A tyrosine on one of the strands of a DUF6292 domain-containing protein from Pseudonocardiaceae lay at the heart of the site chosen for a 64-residue minibinder.

Target sequence: MDLGIDQTTADGLHRYVGQVADALALTGNTYCLDLARPMNAYLALDTRLPRFPHCDTALLWDERCGWAGTLEADARSELTVLTYLGGDVLPSPRTVARFGFAFVADRLPRNGSLPEFRGTGHDELLRRLARYAQPIPVDAIR

Starting binder sequence: LPEPGARRLFPSFIVYDADDNSTDINAAEMRRLLRAGVEFKDVIIITLTLEEGAEYLAEKRRAQ

Here is the predicted structure of the unmutated complex.
């Protein structure tokens, strides 16, 4: 089956989102990826906003909109987008983690408008993701 | 409580097992399966509004 991206890019996205999960101090199996076009990620958070104690939370990512903080409504699995990170579609995992912590602390302005990304072409995004797939070279570690 | 003007999405996760059997699940089910350590061969994530979802389904019917 054609997944729409090559294996290096797929590995890169997996490592990138894994690094985001690690930076958020999430443990275990917390995310799933859609490697078709457009690429998507769902990252389940384990902290609820104090104002919405009955709603689970998740971060969504896709190659068009970047990262978003969402509330999961109980009925019919509705997600309400409370805020988009904005700016860079592929910010560092540390930047995404700061966003996620601020989001669950309810310290972000409400921004449910779709972000507009400029200057990030599809080929550039794939190259940036591919850099995350590179293992740490053994000779560089030694 | 929904915020006025907030984007509301109805995610659908199509999950595939090793035999290419597929199941359509919602976010609550996905979260539960992830926490249980379930691994999928492939996943398709569809995060659309009701209007976008209706258009998507109509497009799929015409393509079939």
């Amino acid at each position: 089956m054609d997944l729409g991206i090559d294996q290096t890019t797929a590995d890169g996205l997996h490592r990138y989102v894994g690094q985001v999960a690690d930076a958020l101090a999430l443990t275990g199996n917390t995310y799933c990826l859609d490697l078709a076009r457009p690429m998507n990620a769902y990252l389940a958070l384990d902290t609820r906003l104090p104002r919405f104690p009955h709603c689970d939370t998740a971060l969504l990512w896709d190659e068009r909109c970047g990262w978003a903080g969402t509330l999961e409504a109980d009925a019919r699995s509705e997600l309400t987008v409370l805020t988009y990170l904005g700016g860079d579609v592929l910010p560092s995992p540390r930047t995404v983690a700061r966003f996620g912590f601020a989001f669950v602390a309810d310290r972000l302005p409400r921004n449910g408008s779709l972000p507009e990304f400029r200057g990030t072409g599809h080929d550039e995004l794939l190259r940036r993701l591919a850099r995350y797939a590179q293992p740490i070279p053994v000779d560089a570690i030694r | 409580l929904p915020e006025p003007g907030a984007r509301r999405l109805f995610p659908s996760f199509i999950v595939y097992d090793a035999d290419d059997n597929s199941t359509d699940i919602n976010a609550a089910e996905m979260r539960r399966l992830l926490r249980a350590g379930v691994e999928f061969k492939d996943v398709i994530i569809i995060t659309l509004t009701l209007e976008e979802g209706a258009e998507y389904l109509a497009e799929k019917r015409r393509a079939q």

That tyrosine was the target's Tyr42. The binder laid its helix beside it, paired its first strand with the target's Leu79 and Val81, and reached the target's Asp34 with its third strand. All structures and binding effects below came from computation, and none was measured. Each design was made from, and compared with, the best one so far, called the template.

## Design 1: L34Y and I44Y

Replacing the binder's Leu34 and Ile44 with tyrosines sharply decreased predicted affinity. Leu34, on the helix, had nestled against the target's Asn29, Tyr31 and Tyr42, while Ile44, on the third strand, only grazed the target. The variant could not be placed reliably. An aromatic ring may have been too bulky at position 34, but either replacement could have been responsible.

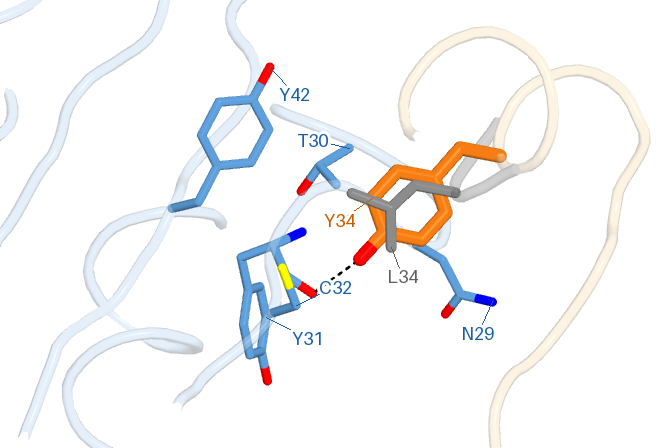
L34Y near the target's Asn29, Tyr31 and Tyr42, with the old side chain gray, the new one orange and target residues blue. Each close-up shows one of several predicted models, with close polar atoms joined by dashes; the text follows the consensus of the predictions, so the two can differ.

## Design 2: F10Q and R31I

With F10Q and R31I, the binder underperformed in silico. Its helix residue Arg31 had formed salt bridges with the target's Asp56 and Glu72 and hydrogen bonds to the backbone of the target's Leu45 and Thr57. Isoleucine rested on the target's Tyr42 and Asp56 but could make none of those bonds. On the first strand, Gln10 gave up Phe10's packing against the target's Glu78. A greasy side chain in a polar pocket was a plausible cause, though not an isolated one.

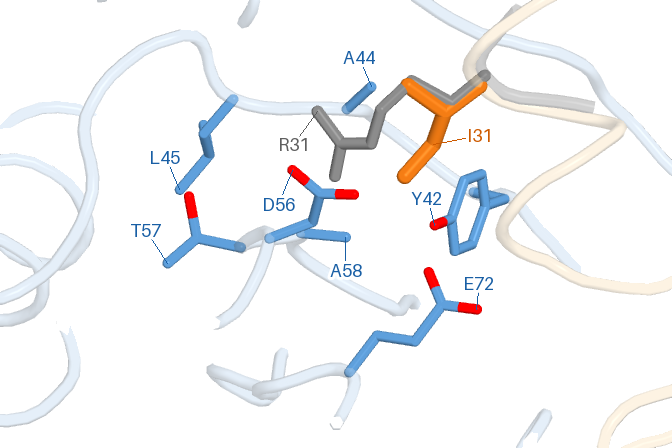
R31I among the target's Tyr42, Asp56, Thr57 and Glu72.

## Design 3: R31I and I45S

R31I combined with I45S gave a far poorer predicted binder. No trustworthy complex emerged. Besides the polar network of Arg31, the binder lost Ile45, a third-strand side chain that had covered the target's Cys32, Leu33, Asp34, Asn40 and Ala41. Serine is small and polar, so the pair probably weakened two separate anchors at once.

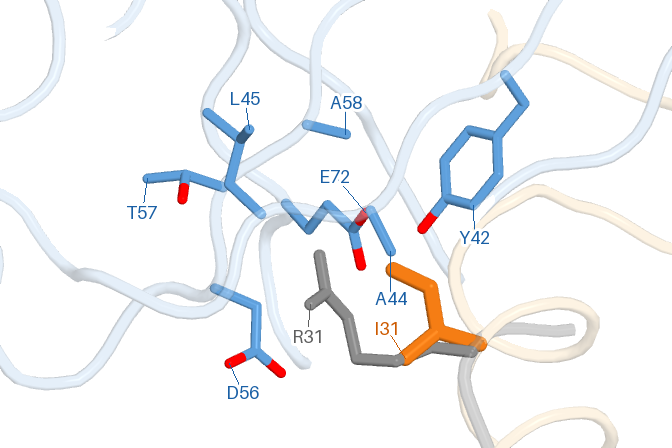
R31I, laid onto the earlier design's pose, near the target's Asp56 and Glu72.

## Design 4: E3Q and R31Y

The pair E3Q and R31Y was predicted to diminish binding severely. Glu3, in the binder's opening loop, had formed a salt bridge with the target's Arg110, which neutral glutamine cannot do. A rigid tyrosine at 31 may also have fitted badly where flexible arginine had reached the target's backbone. The binding mode was too uncertain to check either idea.

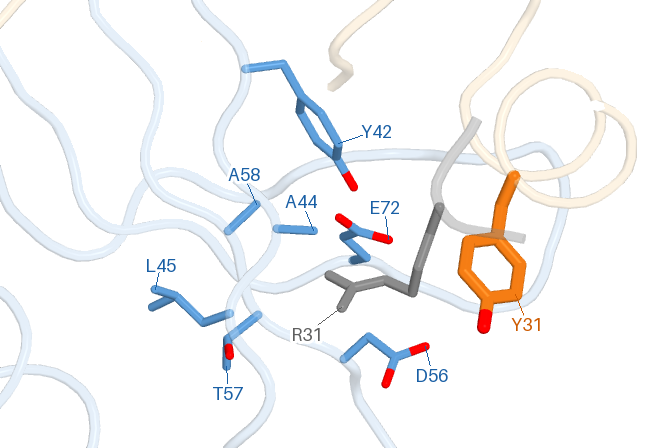
R31Y, laid onto the earlier design's pose, beside the target's Leu45, Asp56 and Thr57.

## Design 5: A28I and L34M

Two helix replacements, A28I and L34M, proved far inferior by the score. The binder's Ala28 had only skimmed the target's Glu72, and isoleucine may have crowded that spot. Methionine kept position 34 hydrophobic but made it longer and unbranched. With no dependable model of the complex, the cause stayed open.

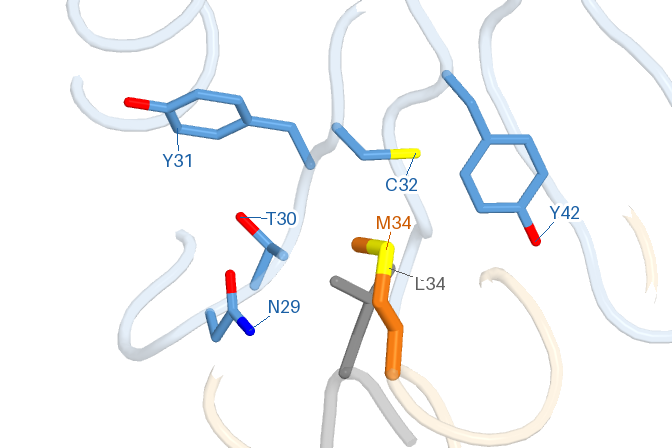
L34M next to the target's Asn29, Tyr31 and Tyr42.

## Design 6: E39Q and D42R

Predicted affinity increased with E39Q and D42R. Neither the binder's Glu39, in a loop, nor its Asp42, on the third strand, had held a lasting contact. Gln39 now brushed the target's Asn29, and Arg42 its Met1, Asp2 and Ala36. Such faint contacts explained little. Removing two negative charges and adding a positive one may have suited a surface carrying several aspartates. Both replacements went into the new template.

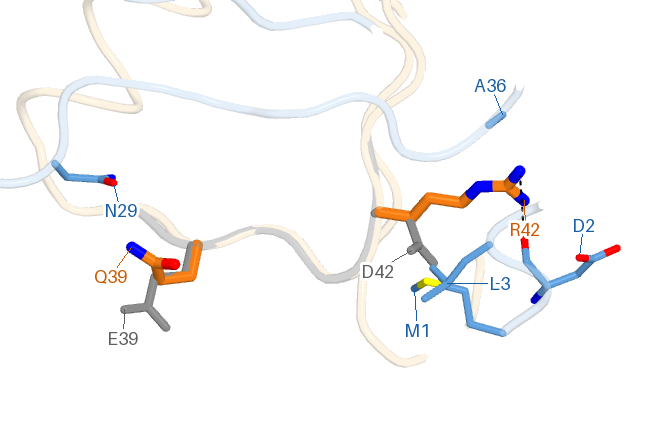
D42R and E39Q with the target's Met1, Asp2, Asn29 and Ala36.

## Design 7: P11L

P11L alone was predicted to boost binding greatly. Pro11, on the binder's first strand, had leaned on the target's Leu79. Leucine kept that contact, reached the target's Tyr42 and formed a backbone hydrogen bond with its Ser77. Proline has no amide hydrogen to donate, so replacing it probably let the strand pairing extend. The binder's N-terminus also shifted, with Leu1 hydrogen bonding to the target's Glu78 and Thr80. This design became the template.

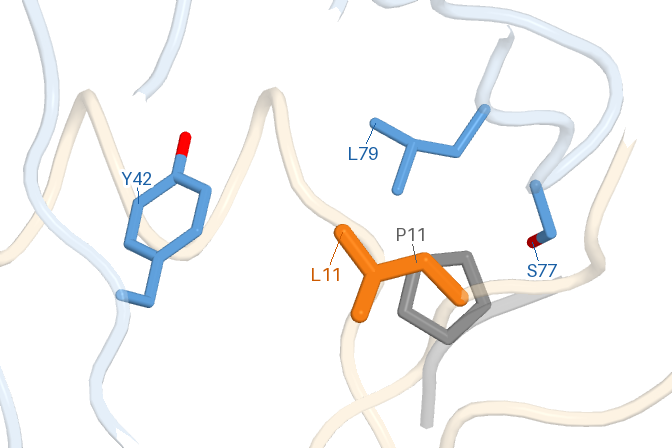
P11L beside the target's Tyr42, Ser77 and Leu79.

## Design 8: F10Y and A63L

F10Y together with A63L left predicted affinity about the same. The binder's Tyr10 lay against the target's Ser77 just as Phe10 had, so the added hydroxyl apparently contributed little. Position 63, at the binder's tail, stayed clear of the target with either side chain. Neither replacement was kept.

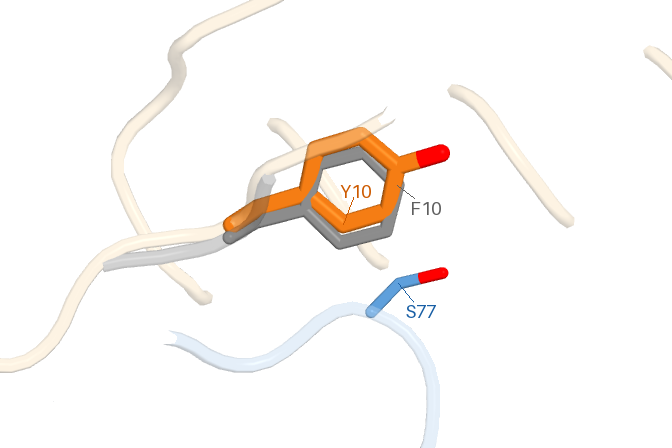
F10Y against the target's Ser77.

## Design 9: L9I

The L9I variant matched the template in silico. This first-strand residue kept its backbone hydrogen bond to the target's Leu79 and its packing on Val81, and added a side-chain contact with Leu79. Either branched hydrophobic residue seemed adequate for this patch, and leucine stayed.

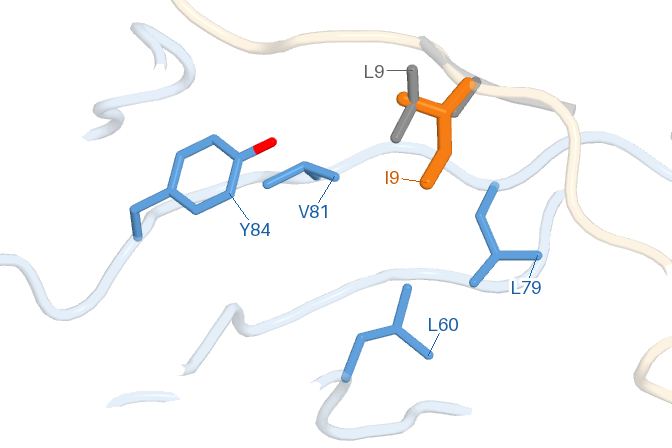
L9I near the target's Leu60, Leu79, Val81 and Tyr84.

## Design 10: L1F

Swapping the binder's first residue, L1F, made no real difference by the score. Phenylalanine still touched the target's Phe52 and Thr80 and also reached Leu71, but Leu1's backbone hydrogen bonds to the target's Glu78 and Thr80 were gone. The gain and loss may have cancelled, and the template was unchanged.

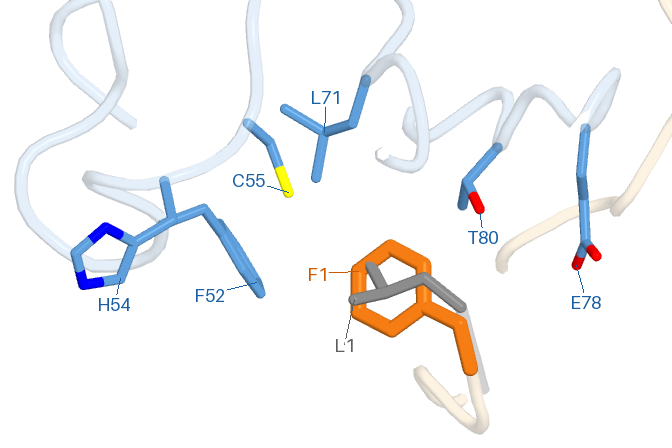
L1F among the target's Phe52, Leu71, Glu78 and Thr80.

## Design 11: R42K

R42K gave an equally good predicted binder and was not adopted. The binder's Arg42 had only grazed the target's Ala36, and lysine made no persistent contact. Since both are positive, this fitted the idea that charge mattered more here than any particular contact.

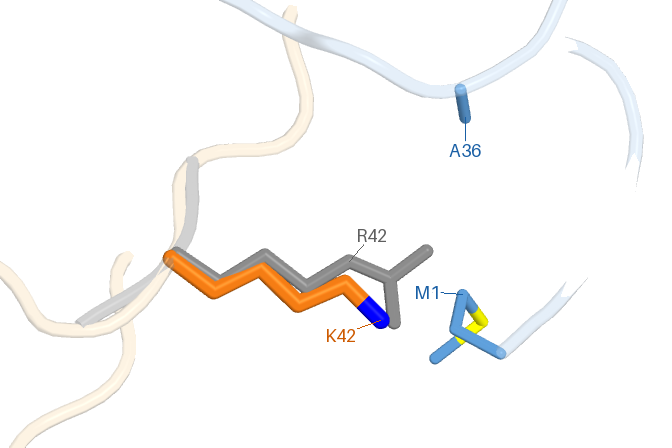
R42K near the target's Met1 and Ala36.

## Design 12: R31Q and Q39S

Predicted affinity held steady with R31Q and Q39S. The binder's Gln31 lost both salt bridges and the bond to the target's Leu45, but kept hydrogen bonds to the target's Tyr42 and Thr57 backbone, along with packing on Ala44 and Asp56. Ser39 dropped only a glancing contact with the target's Asn29. Set beside the isoleucine and tyrosine designs, this suggested that position 31 needed a flexible hydrogen-bond donor more than a charge. The template stayed as it was.

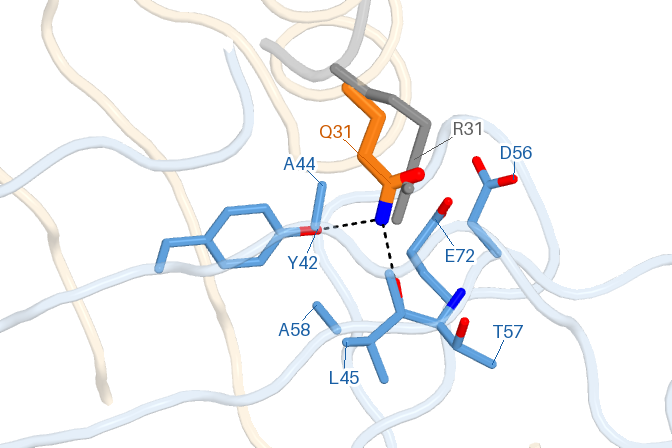
R31Q with the target's Tyr42, Ala44, Asp56 and Thr57.

## Design 13: P4E and I44R

A design carrying P4E and I44R performed on a par with the template in silico. Arg44, on the binder's third strand, gained a salt bridge with the target's Asp34 and packed on Ala36, while Glu4 only skimmed the target's Arg110, as proline had. The binder's Leu1 lost its backbone hydrogen bonds. The new salt bridge may have been offset, or too exposed to count for much, and both replacements were dropped.

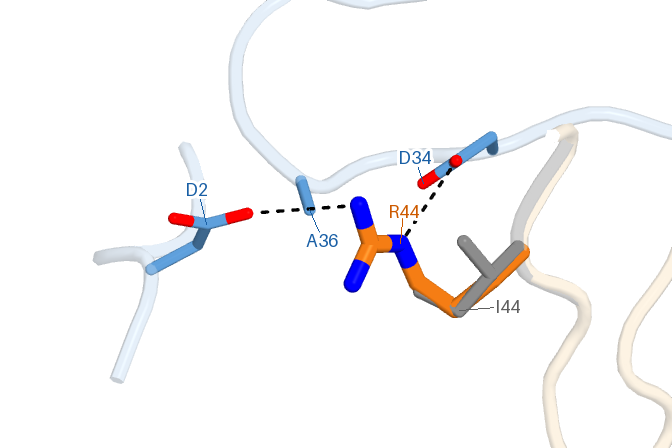
I44R beside the target's Asp2, Asp34 and Ala36.

## Design 14: Q39P

Q39P was predicted neither to boost nor to diminish binding. Proline in this binder loop lost the faint contact with the target's Asn29, and neighboring Val38 lost its backbone hydrogen bond to the same residue. Those contacts appeared dispensable, and glutamine was retained.

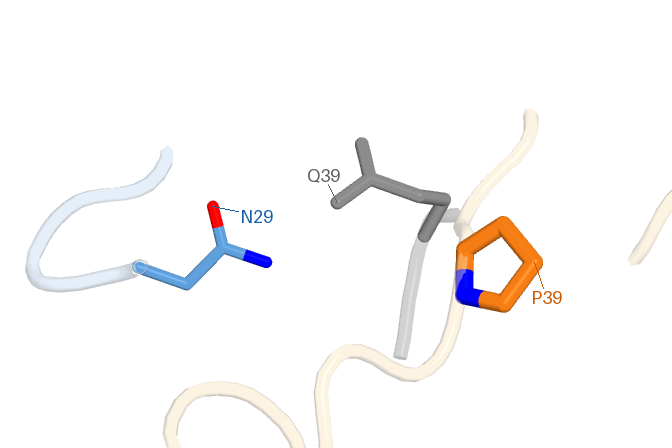
Q39P near the target's Asn29.

## Design 15: I45V

Shortening the side chain with I45V barely moved predicted affinity. The binder's Val45 kept the backbone hydrogen bond to the target's Asp34 and the packing on Asp34 and Asn40, losing only Ala41. Unlike serine, valine is branched and hydrophobic, which was probably enough here. Isoleucine remained in the template.

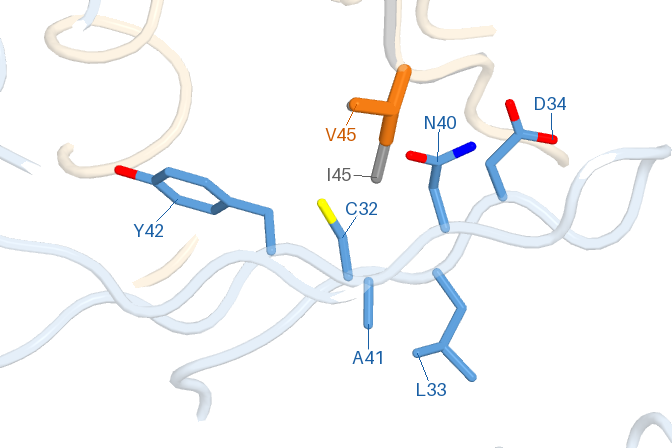
I45V against the target's Asp34, Asn40 and Ala41.

## Design 16: L11Q

By the score, L11Q was level with the template. The binder's Gln11 no longer reached the target's Tyr42 but kept the packing on Leu79 and the backbone hydrogen bond with Ser77. This suggested that the large gain from P11L came mainly from freeing the backbone of proline. Leucine was kept.

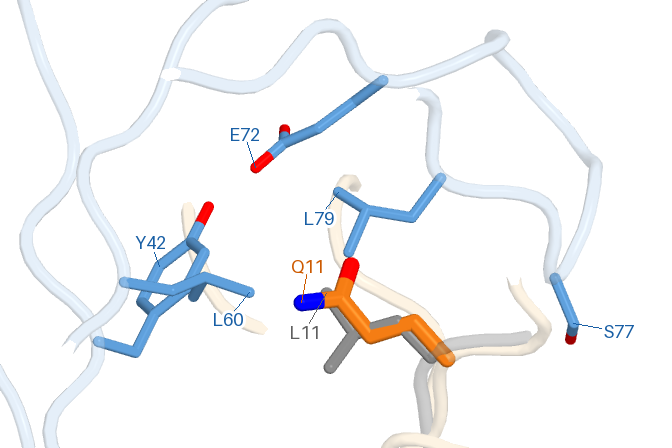
L11Q near the target's Tyr42, Ser77 and Leu79.

## Design 17: F10Q and L34Q

Introducing glutamines through F10Q and L34Q decreased predicted affinity steeply. The binder's Gln34 held on to the target's Asn29 but lost Tyr31 and Tyr42. Gln10 hardly reached the target's Ser77, and the binder's Leu1 lost its backbone hydrogen bonds. A polar amide probably suited the aromatic patch poorly, although F10Q, present in both this design and Design 2, may have shared the blame.

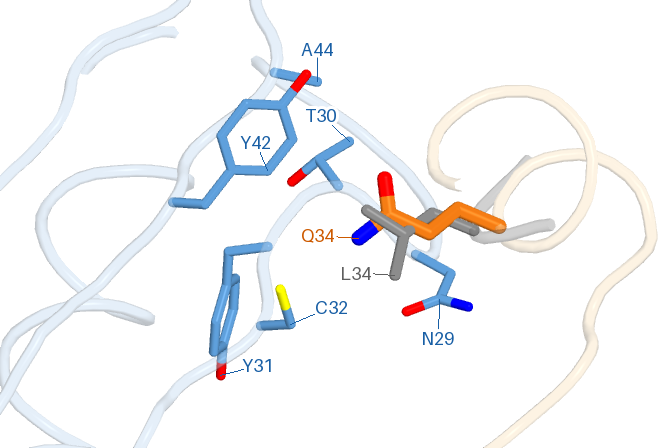
L34Q beside the target's Asn29, Tyr31 and Tyr42.

## Design 18: L34V

L34V on its own yielded a comparable predicted binder and was not carried forward. The binder's Val34 packed on the target's Asn29, Thr30 and Tyr31, giving up Tyr42 and the backbone hydrogen bond to Asn29. Those two contacts therefore seemed optional, provided a compact hydrophobic side chain still covered the target's Tyr31.

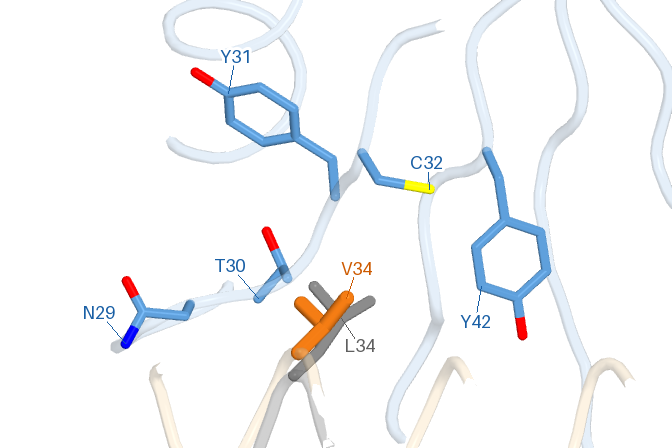
L34V among the target's Asn29, Thr30 and Tyr31.

## What the predictions favored

The best design overall was Design 7, which carried P11L, E39Q and D42R. It was a far better predicted binder than the start, with a confidently modelled interface.

Final binder sequence: LPEPGARRLFLSFIVYDADDNSTDINAAEMRRLLRAGVQFKRVIIITLTLEEGAEYLAEKRRAQ

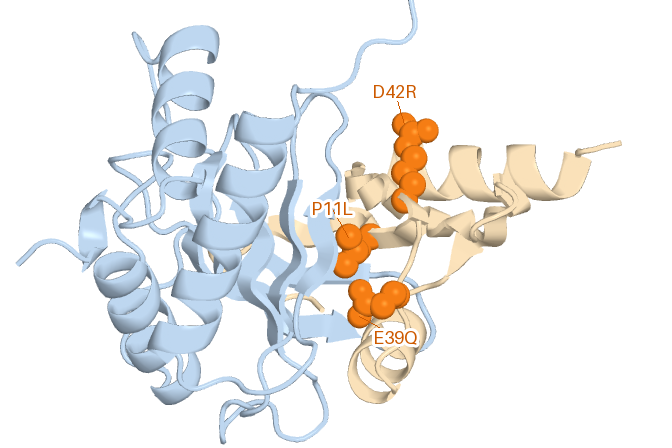
The whole final complex, with the target pale blue, the binder pale orange and side chains that differ from the start as orange spheres.

The predictions favored a binder strand, residues 7 to 11, paired with the target's Val81, Leu79 and Ser77. Leucine or isoleucine served at binder position 9, an aromatic ring at 10, and leucine or glutamine at 11, where a free backbone amide seemed to matter most. The binder's Phe13 and Met30 covered the target's Cys32 and Tyr42, though neither was varied.

On the binder's helix, position 31 suited a flexible donor, arginine or glutamine, facing the target's Asp56 and Thr57. Positions 34 and 45 suited branched hydrophobic residues: leucine or valine against the target's Tyr31, and isoleucine or valine against its Asn40. A neutral residue at binder position 39 with a positive one at 42 was preferred to two acids, while extra contacts at the rim brought no predicted gain.

The clearest thing to avoid was proline at binder position 11. The predictions also counted against glutamine at 10, isoleucine or tyrosine at 31, tyrosine, methionine or glutamine at 34, and serine at 45, although each of these was seen only alongside a second replacement.